Shaping a minibinder for the copper chaperone CopZ

A histidine sits between a pair of cysteines at the start of a helix in CopZ, a bacterial copper chaperone from the Terrabacteria group. Around it lies the site for an 83-residue helical minibinder. Every structure and outcome here is computed, and nothing has been measured.

Target sequence: MESTIKIEGMTCKHCQMRVEKTLSSLDGVEKVTVDLEKGLAHVQSNTSLNETILKEKIDDAGYKVISIE

Starting binder: SRELRRSLLRIFKKYDPEFAEHVKHMNPVVLQDIAVSFAVTYLKTGSKEAAAKFVANNPKEVVNIAEKYKDLRDYYMKILLQL

Computed backbone of the complex, before any changes:
């Protein structure tokens, strides 16, 4: 399964790495690739992502999920 | 935190002014990543300059160090604030 997540607030490579680490900790996530310039995270998972938990974890890291597609 | 950002700005304005511009706008979670990784690296190397350059230039390792030492975060942040 692949999801594309639009995230507000990633402004530097250190921010990118924190987001990548946060998303990689989610259950079922196998790979995360972040496009810092577009503010996008591409997530490959073996299960459907729990959007409520995902939004909560990203909010806890100090960022905001704009959309999940 | 304001105190953490102020301490990190003082350090990075001296040793990596370009990176200090990023520190001004980092959120608190990333500031903690920076602080822990700086303190860990400083204690290993004995050099504020070496720690600052490592932290600025190795974003993946910074997050990895912060996660490795997450149970000691408050300890390392206190060390950073005393520098």
């Amino acid at each position: 399964m692949e999801s594309t997540i639009k995230i507000e607030g990633m402004t530097c490579k250190h921010c990118q790495m924190r987001v990548e680490k946060t998303l990689s900790s989610l259950d079922g996530v196998e790979k995360v690739t972040v496009d810092l310039e577009k503010g996008l995270a591409h997530v490959q998972s073996n299960t459907s992502l729990n959007e409520t938990i995902l939004k909560e974890k990203i909010d806890d890291a100090g960022y905001k999920v704009i959309s999940i597609e | 935190s304001r105190e953490l950002r102020r301490s990190l700005l003082r350090i990075f304005k001296k040793y990596d002014p370009e990176f200090a511009e990023h520190v001004k706008h980092m959120n608190p979670v990333v500031l903690q990543d920076i602080a822990v990784s700086f303190a860990v690296t400083y204690l290993k190397t004995g050099s504020k300059e070496a720690a600052a350059k490592f932290v600025a230039n190795n974003p993946k390792e910074v997050v990895n160090i912060a996660e490795k030492y997450k149970d000691l975060r408050d300890y390392y942040m206190k060390i950073l604030l005393q520098l």

Each trial mutates the running best, initially this starting binder, and is compared with it. Mutations always belong to the binder.

What happens with Val29Ala + Asp33Ala + Val63His? Result: the modelled interaction gets much weaker. Beforehand, all three residues meet target Arg18, the aspartate through a salt bridge and the valines through packing. The variant has no reliable pose, so losing charge pairing and close fit around that arginine is only a plausible cause.

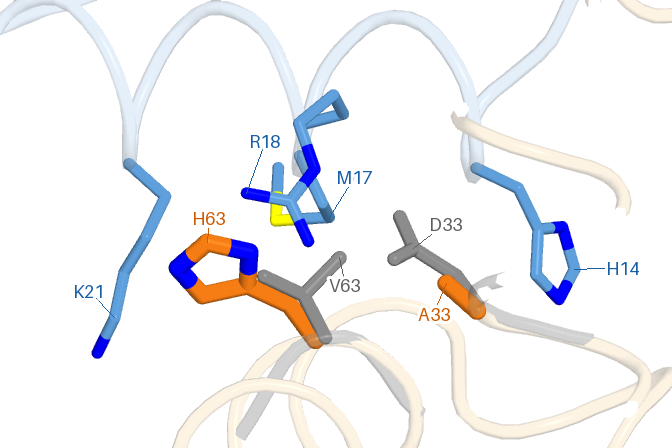
Val63His and Asp33Ala, laid onto the earlier pose near target His14, Met17, Arg18 and Lys21, with old side chains gray, new ones orange and target residues blue. The close-ups each come from a single predicted structure, whose polar contacts are dashed; the text goes by what most predictions agree on, which may be fewer bonds.

Next, what about Asp33Glu + Val63Thr + Glu67Tyr? Result: the predicted interaction weakens greatly, and the binder cannot be placed with confidence. Glutamate keeps the charge at 33 but lengthens its reach, threonine puts a hydroxyl where valine lies against target Met17, Arg18 and Lys21, and tyrosine cannot replace the salt bridge from 67 to Arg18. Any of these could matter.

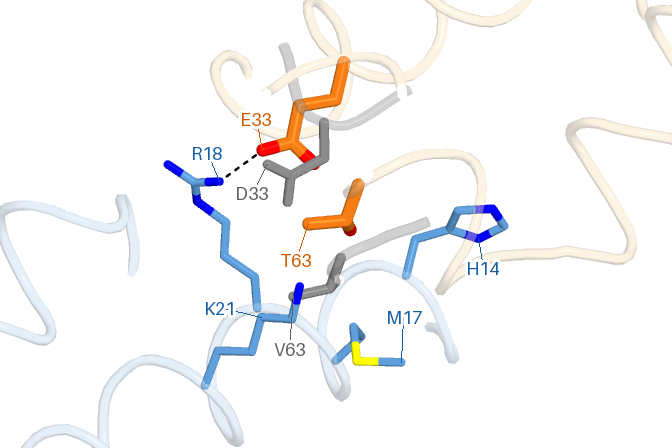
Val63Thr and Asp33Glu beside target His14, Met17, Arg18 and Lys21.

How does Ala56Gln + Lys60Glu fare? Result: the modelled interaction gets weaker. Position 56 still only grazes target His14, and glutamate rests on target Met17 as lysine does. Elsewhere, binder Met26 loses its packing on His14, which may contribute, though the mutated residues' own contacts explain little.

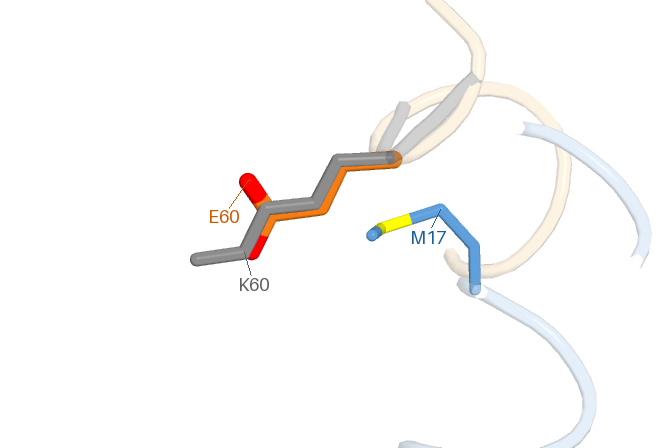
Lys60Glu beside target Met17.

What do you expect from Phe19His + Lys60Thr + Ala66Arg? Result: a much weaker modelled interaction, with no dependable pose. Phe19 had packed on target His14, and Lys60 on Met17. Ala66 lies just within reach of target Arg18, so an arginine there might bring like charges together.

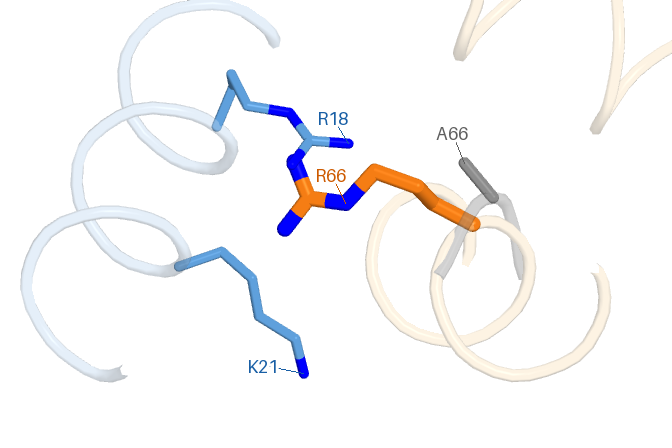
Ala66Arg laid onto the earlier pose near target Arg18 and Lys21.

And Phe19Asp + Ile34Val + Pro59Ile? Result: again the predicted interaction is far weaker and the pose uncertain. All three original side chains pack on target His14, and Pro59, at the start of helix 5, also meets Lys13. A charge in this largely nonpolar pocket, or the loss of proline's rigid ring, could upset it.

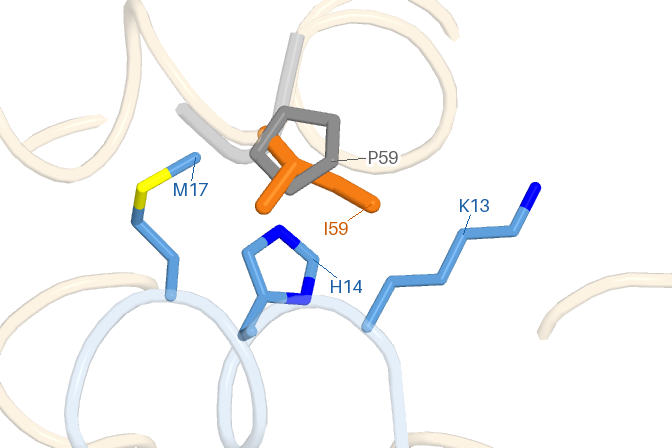
Pro59Ile beside target Lys13, His14 and Met17.

Where does Ala56Tyr + Pro59Tyr + Lys60Ile lead? Result: the modelled interaction falls off sharply, leaving no trustworthy pose. Two large rings replace small residues next to target His14, while a branched side chain replaces the flexible lysine on Met17. Crowding is possible, and this trial shares the loss of Pro59 with the previous one.

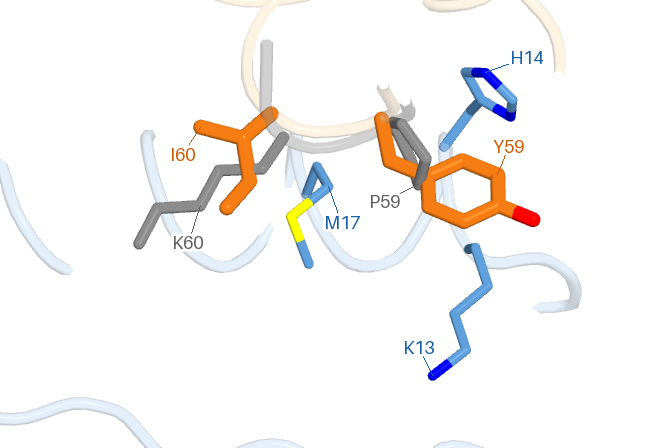
Pro59Tyr and Lys60Ile beside target Lys13, His14 and Met17.

What follows from Phe19Ile + Met26Val + Ala56Asp? Result: the modelled interaction is essentially unchanged, and the starting binder remains the running best. Ile19 only brushes target His14, and Val26 gives up methionine's packing on Cys12 and His14. Asp56, however, gains a salt bridge and a backbone hydrogen bond with target Lys13. The gains may offset the losses.

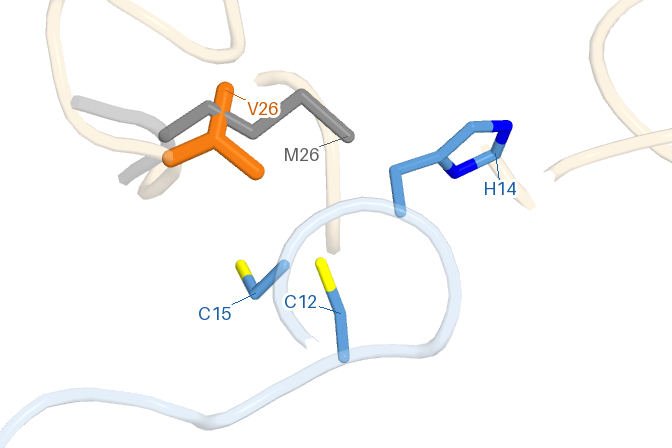
Met26Val beside target Cys12, His14 and Cys15.

What does Val29Ile + Val63Ala do? Result: the modelled interaction gets much weaker. Ile29 keeps valine's contacts with target Arg18 and Ala61, but Ala63 reaches only Lys21, leaving Met17 and Arg18. Binder Glu67 also loses its salt bridge to Arg18, Met26 leaves target His14, and Asn27 trades a hydrogen bond to target Tyr63 for packing on Gly62. A gap at binder position 63 may loosen the whole fit.

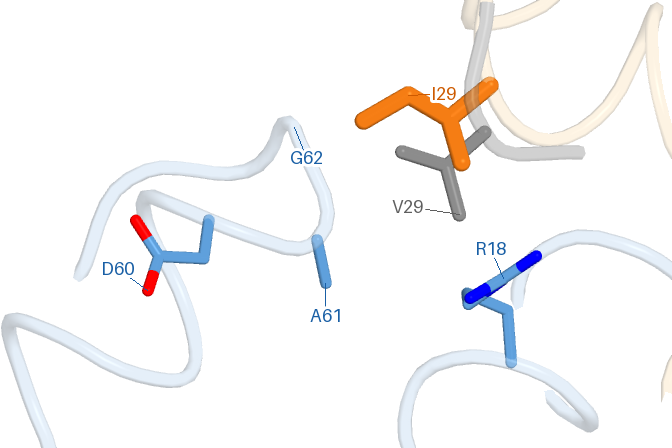
Val29Ile beside target Arg18, Asp60, Ala61 and Gly62.

How about His22Asp + Asn64Asp + Glu67Asp? Result: the modelled interaction gets stronger, and this becomes the running best. At 64, a hydrogen bond to target Lys21 becomes a salt bridge. The shorter acid at 67 now pairs with Lys21 as well as Arg18, and Asp22 packs on target Cys12, which histidine hardly reaches. Binder Val29 slips off Arg18, while Asn27 settles against target Gly62. Better charge matching along this basic helix is a likely explanation, although no mutation is tested alone.

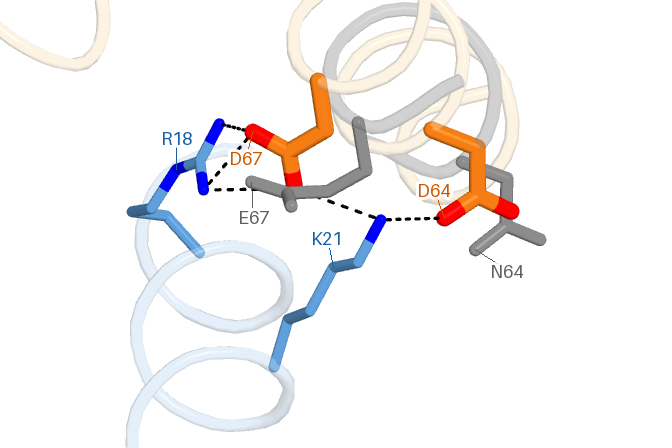
Glu67Asp and Asn64Asp beside target Arg18 and Lys21.

From there, what comes of Val29Asn + Lys60Leu + Asp67Tyr? Result: the predicted interaction is much weaker, and no pose is convincing. Tyrosine removes the charge that pairs with target Arg18 and Lys21, asparagine puts a polar group where valine meets target Ala61, and leucine reshapes the surface facing Met17. The lost charge is a natural suspect, but only one of several.

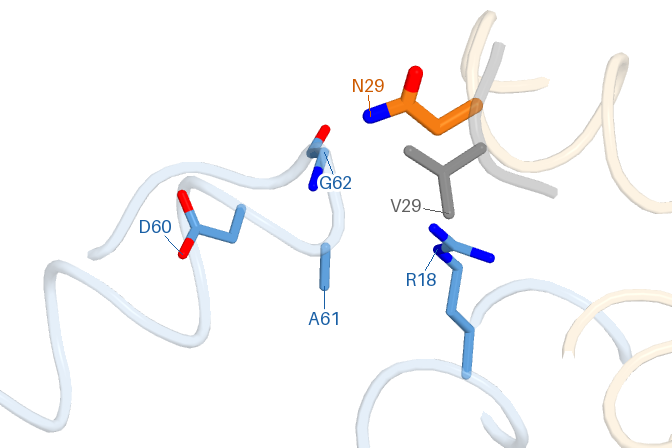
Val29Asn beside target Arg18, Asp60, Ala61 and Gly62.

What would you predict for Ser7Ala + Phe19Leu + Leu72Ser? Result: a stronger modelled interaction, so all three are carried forward. Positions 7 and 72 make no lasting contact with the target before or after, and Leu19 touches target His14 less than phenylalanine does. The contacts do not explain the gain; an effect on the binder's own fold is possible.

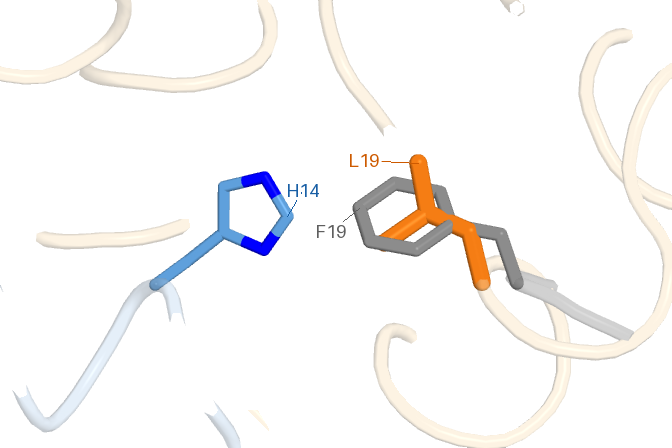
Phe19Leu beside target His14.

What about Leu19Met + Asp22Phe? Result: the modelled interaction weakens. Met19 restores packing on target His14, and Phe22 lies against Cys12 as aspartate does, but binder Met26 loses both of those partners. The new side chains may displace a better-placed neighbour.

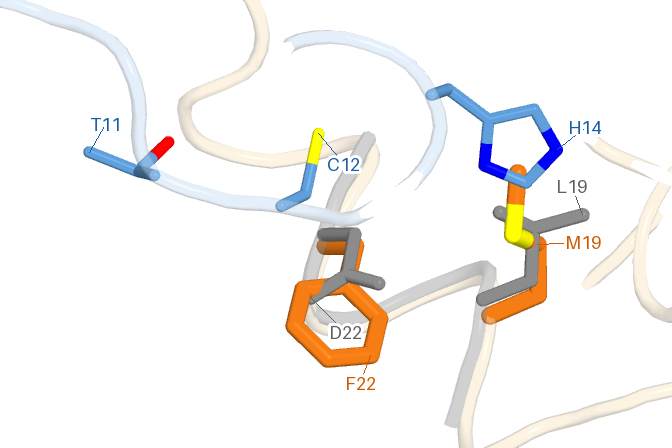
Asp22Phe and Leu19Met beside target Thr11, Cys12 and His14.

How does Ile34Val + Phe54Trp turn out? Result: the modelled interaction gets stronger, giving a new running best. Valine still packs on target His14 despite being smaller, position 54 remains without a steady target contact, and binder His25 now rests on target Thr11. A small adjustment of the helices may be responsible. Ile34Val also appears in the fifth trial, so its companions look the likelier culprits there.

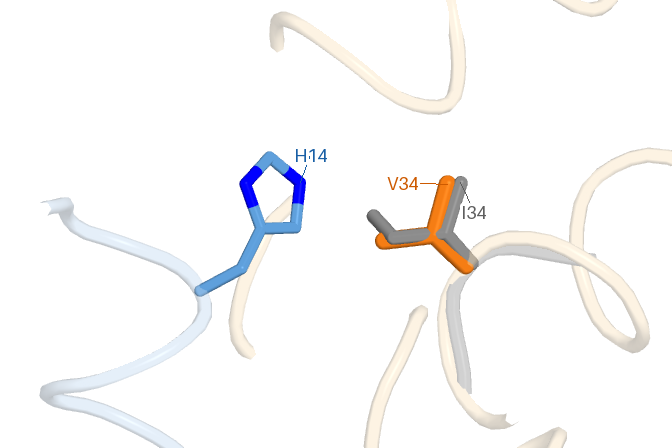
Ile34Val beside target His14.

What happens with Val30Ile + Asp33Asn + Asp67Asn? Result: the predicted interaction becomes far weaker, with no settled pose. The amides keep roughly the shape of the aspartates but lack the charge for salt bridges to target Arg18 and Lys21. That suggests charge matters, yet isoleucine also adds bulk where Val30 fits among target His14, Cys15, Arg18 and Tyr63.

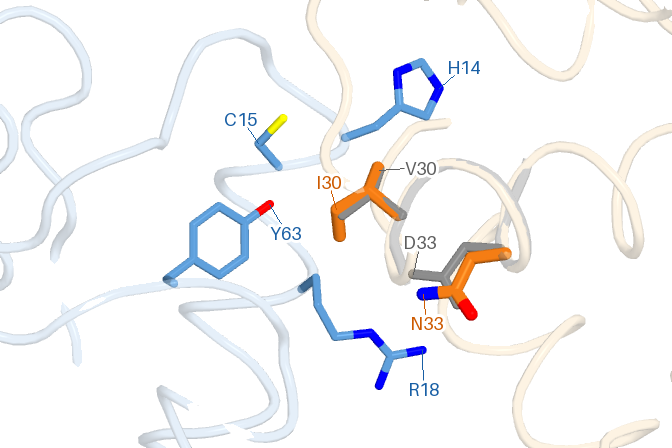
Val30Ile and Asp33Asn laid onto the earlier pose near target His14, Cys15, Arg18 and Tyr63.

And His25Phe + Val55Ile? Result: the modelled interaction holds about level, and neither mutation is kept. Phe25 packs on target Thr11 as histidine does. Ile55 preserves the backbone hydrogen bond to target His14 and adds packing there, while binder Val29 regains Arg18. Extra contact does not necessarily bring a better prediction.

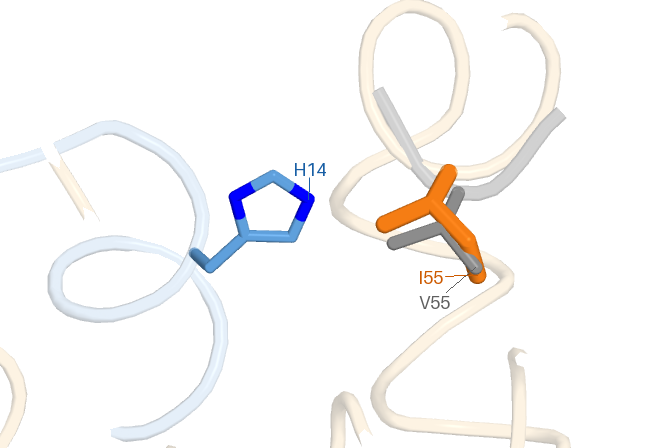
Val55Ile beside target His14.

What is the effect of Val34Met + Val63Leu + Lys68Glu? Result: the modelled interaction gets much weaker. Met34 still meets target His14, Leu63 keeps Met17 and Arg18 but loses Lys21, and position 68 has no steady target contact either way. Binder His25, Met26 and Val30 lose their packing on target Thr11, His14 and Cys15, respectively. The longer side chains may push the surfaces apart.

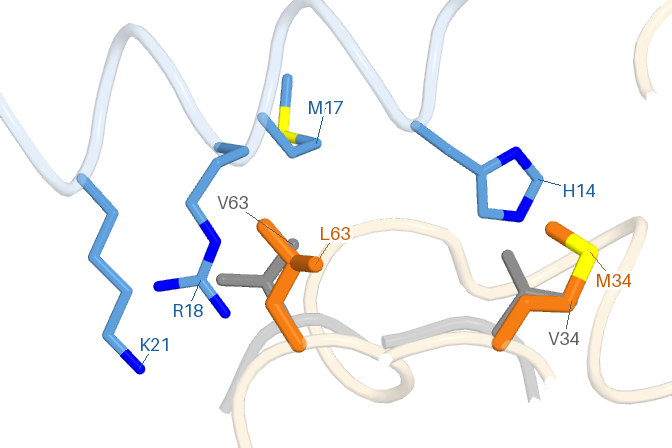
Val63Leu and Val34Met beside target His14, Met17, Arg18 and Lys21.

The overall best comes from the thirteenth trial and carries Ser7Ala + Phe19Leu + His22Asp + Ile34Val + Phe54Trp + Asn64Asp + Glu67Asp + Leu72Ser. Its modelled interaction is much stronger than the starting binder's, and its interface is predicted with confidence.

Final binder: SRELRRALLRIFKKYDPELAEDVKHMNPVVLQDVAVSFAVTYLKTGSKEAAAKWVANNPKEVVDIADKYKDSRDYYMKILLQL

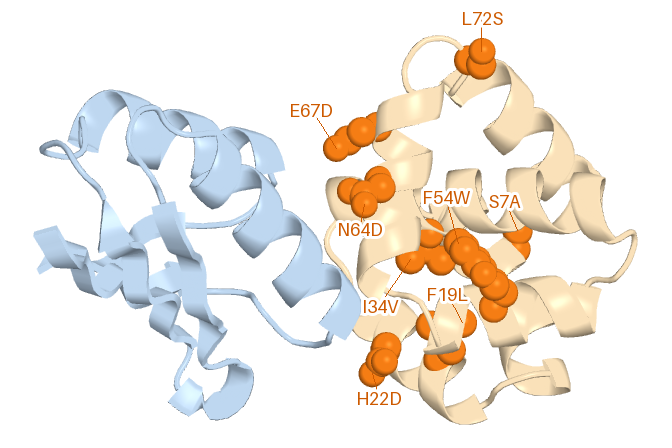
The final complex, with the target pale blue, the binder pale orange and side chains that differ from the start as orange spheres.

So what does this target want? The predictions favor a snug, nonpolar pocket for its His14, lined by binder Met26, Val30, Val34, Pro59 and Val62, with a hydrogen bond from the backbone of Val55. They favor short acids at binder positions 33, 64 and 67 facing target Arg18 and Lys21, with Val63 fitted against those residues and Met17, and Lys60 alongside on Met17. At the edges, binder Asp22 and His25 cover target Cys12 and Thr11, Val29 rests on target Ala61, and Asn27 hydrogen-bonds to the backbone of Ala61 and Gly62.

The predictions argue against neutralizing the acids, crowding the histidine pocket or making it more polar, and replacing Val29, Asp33, Pro59, Lys60 or Val63, since every variant altered at any of these five has a weaker modelled interaction. Because the mutations always come in groups, these are patterns across trials, and no single residue's contribution is isolated.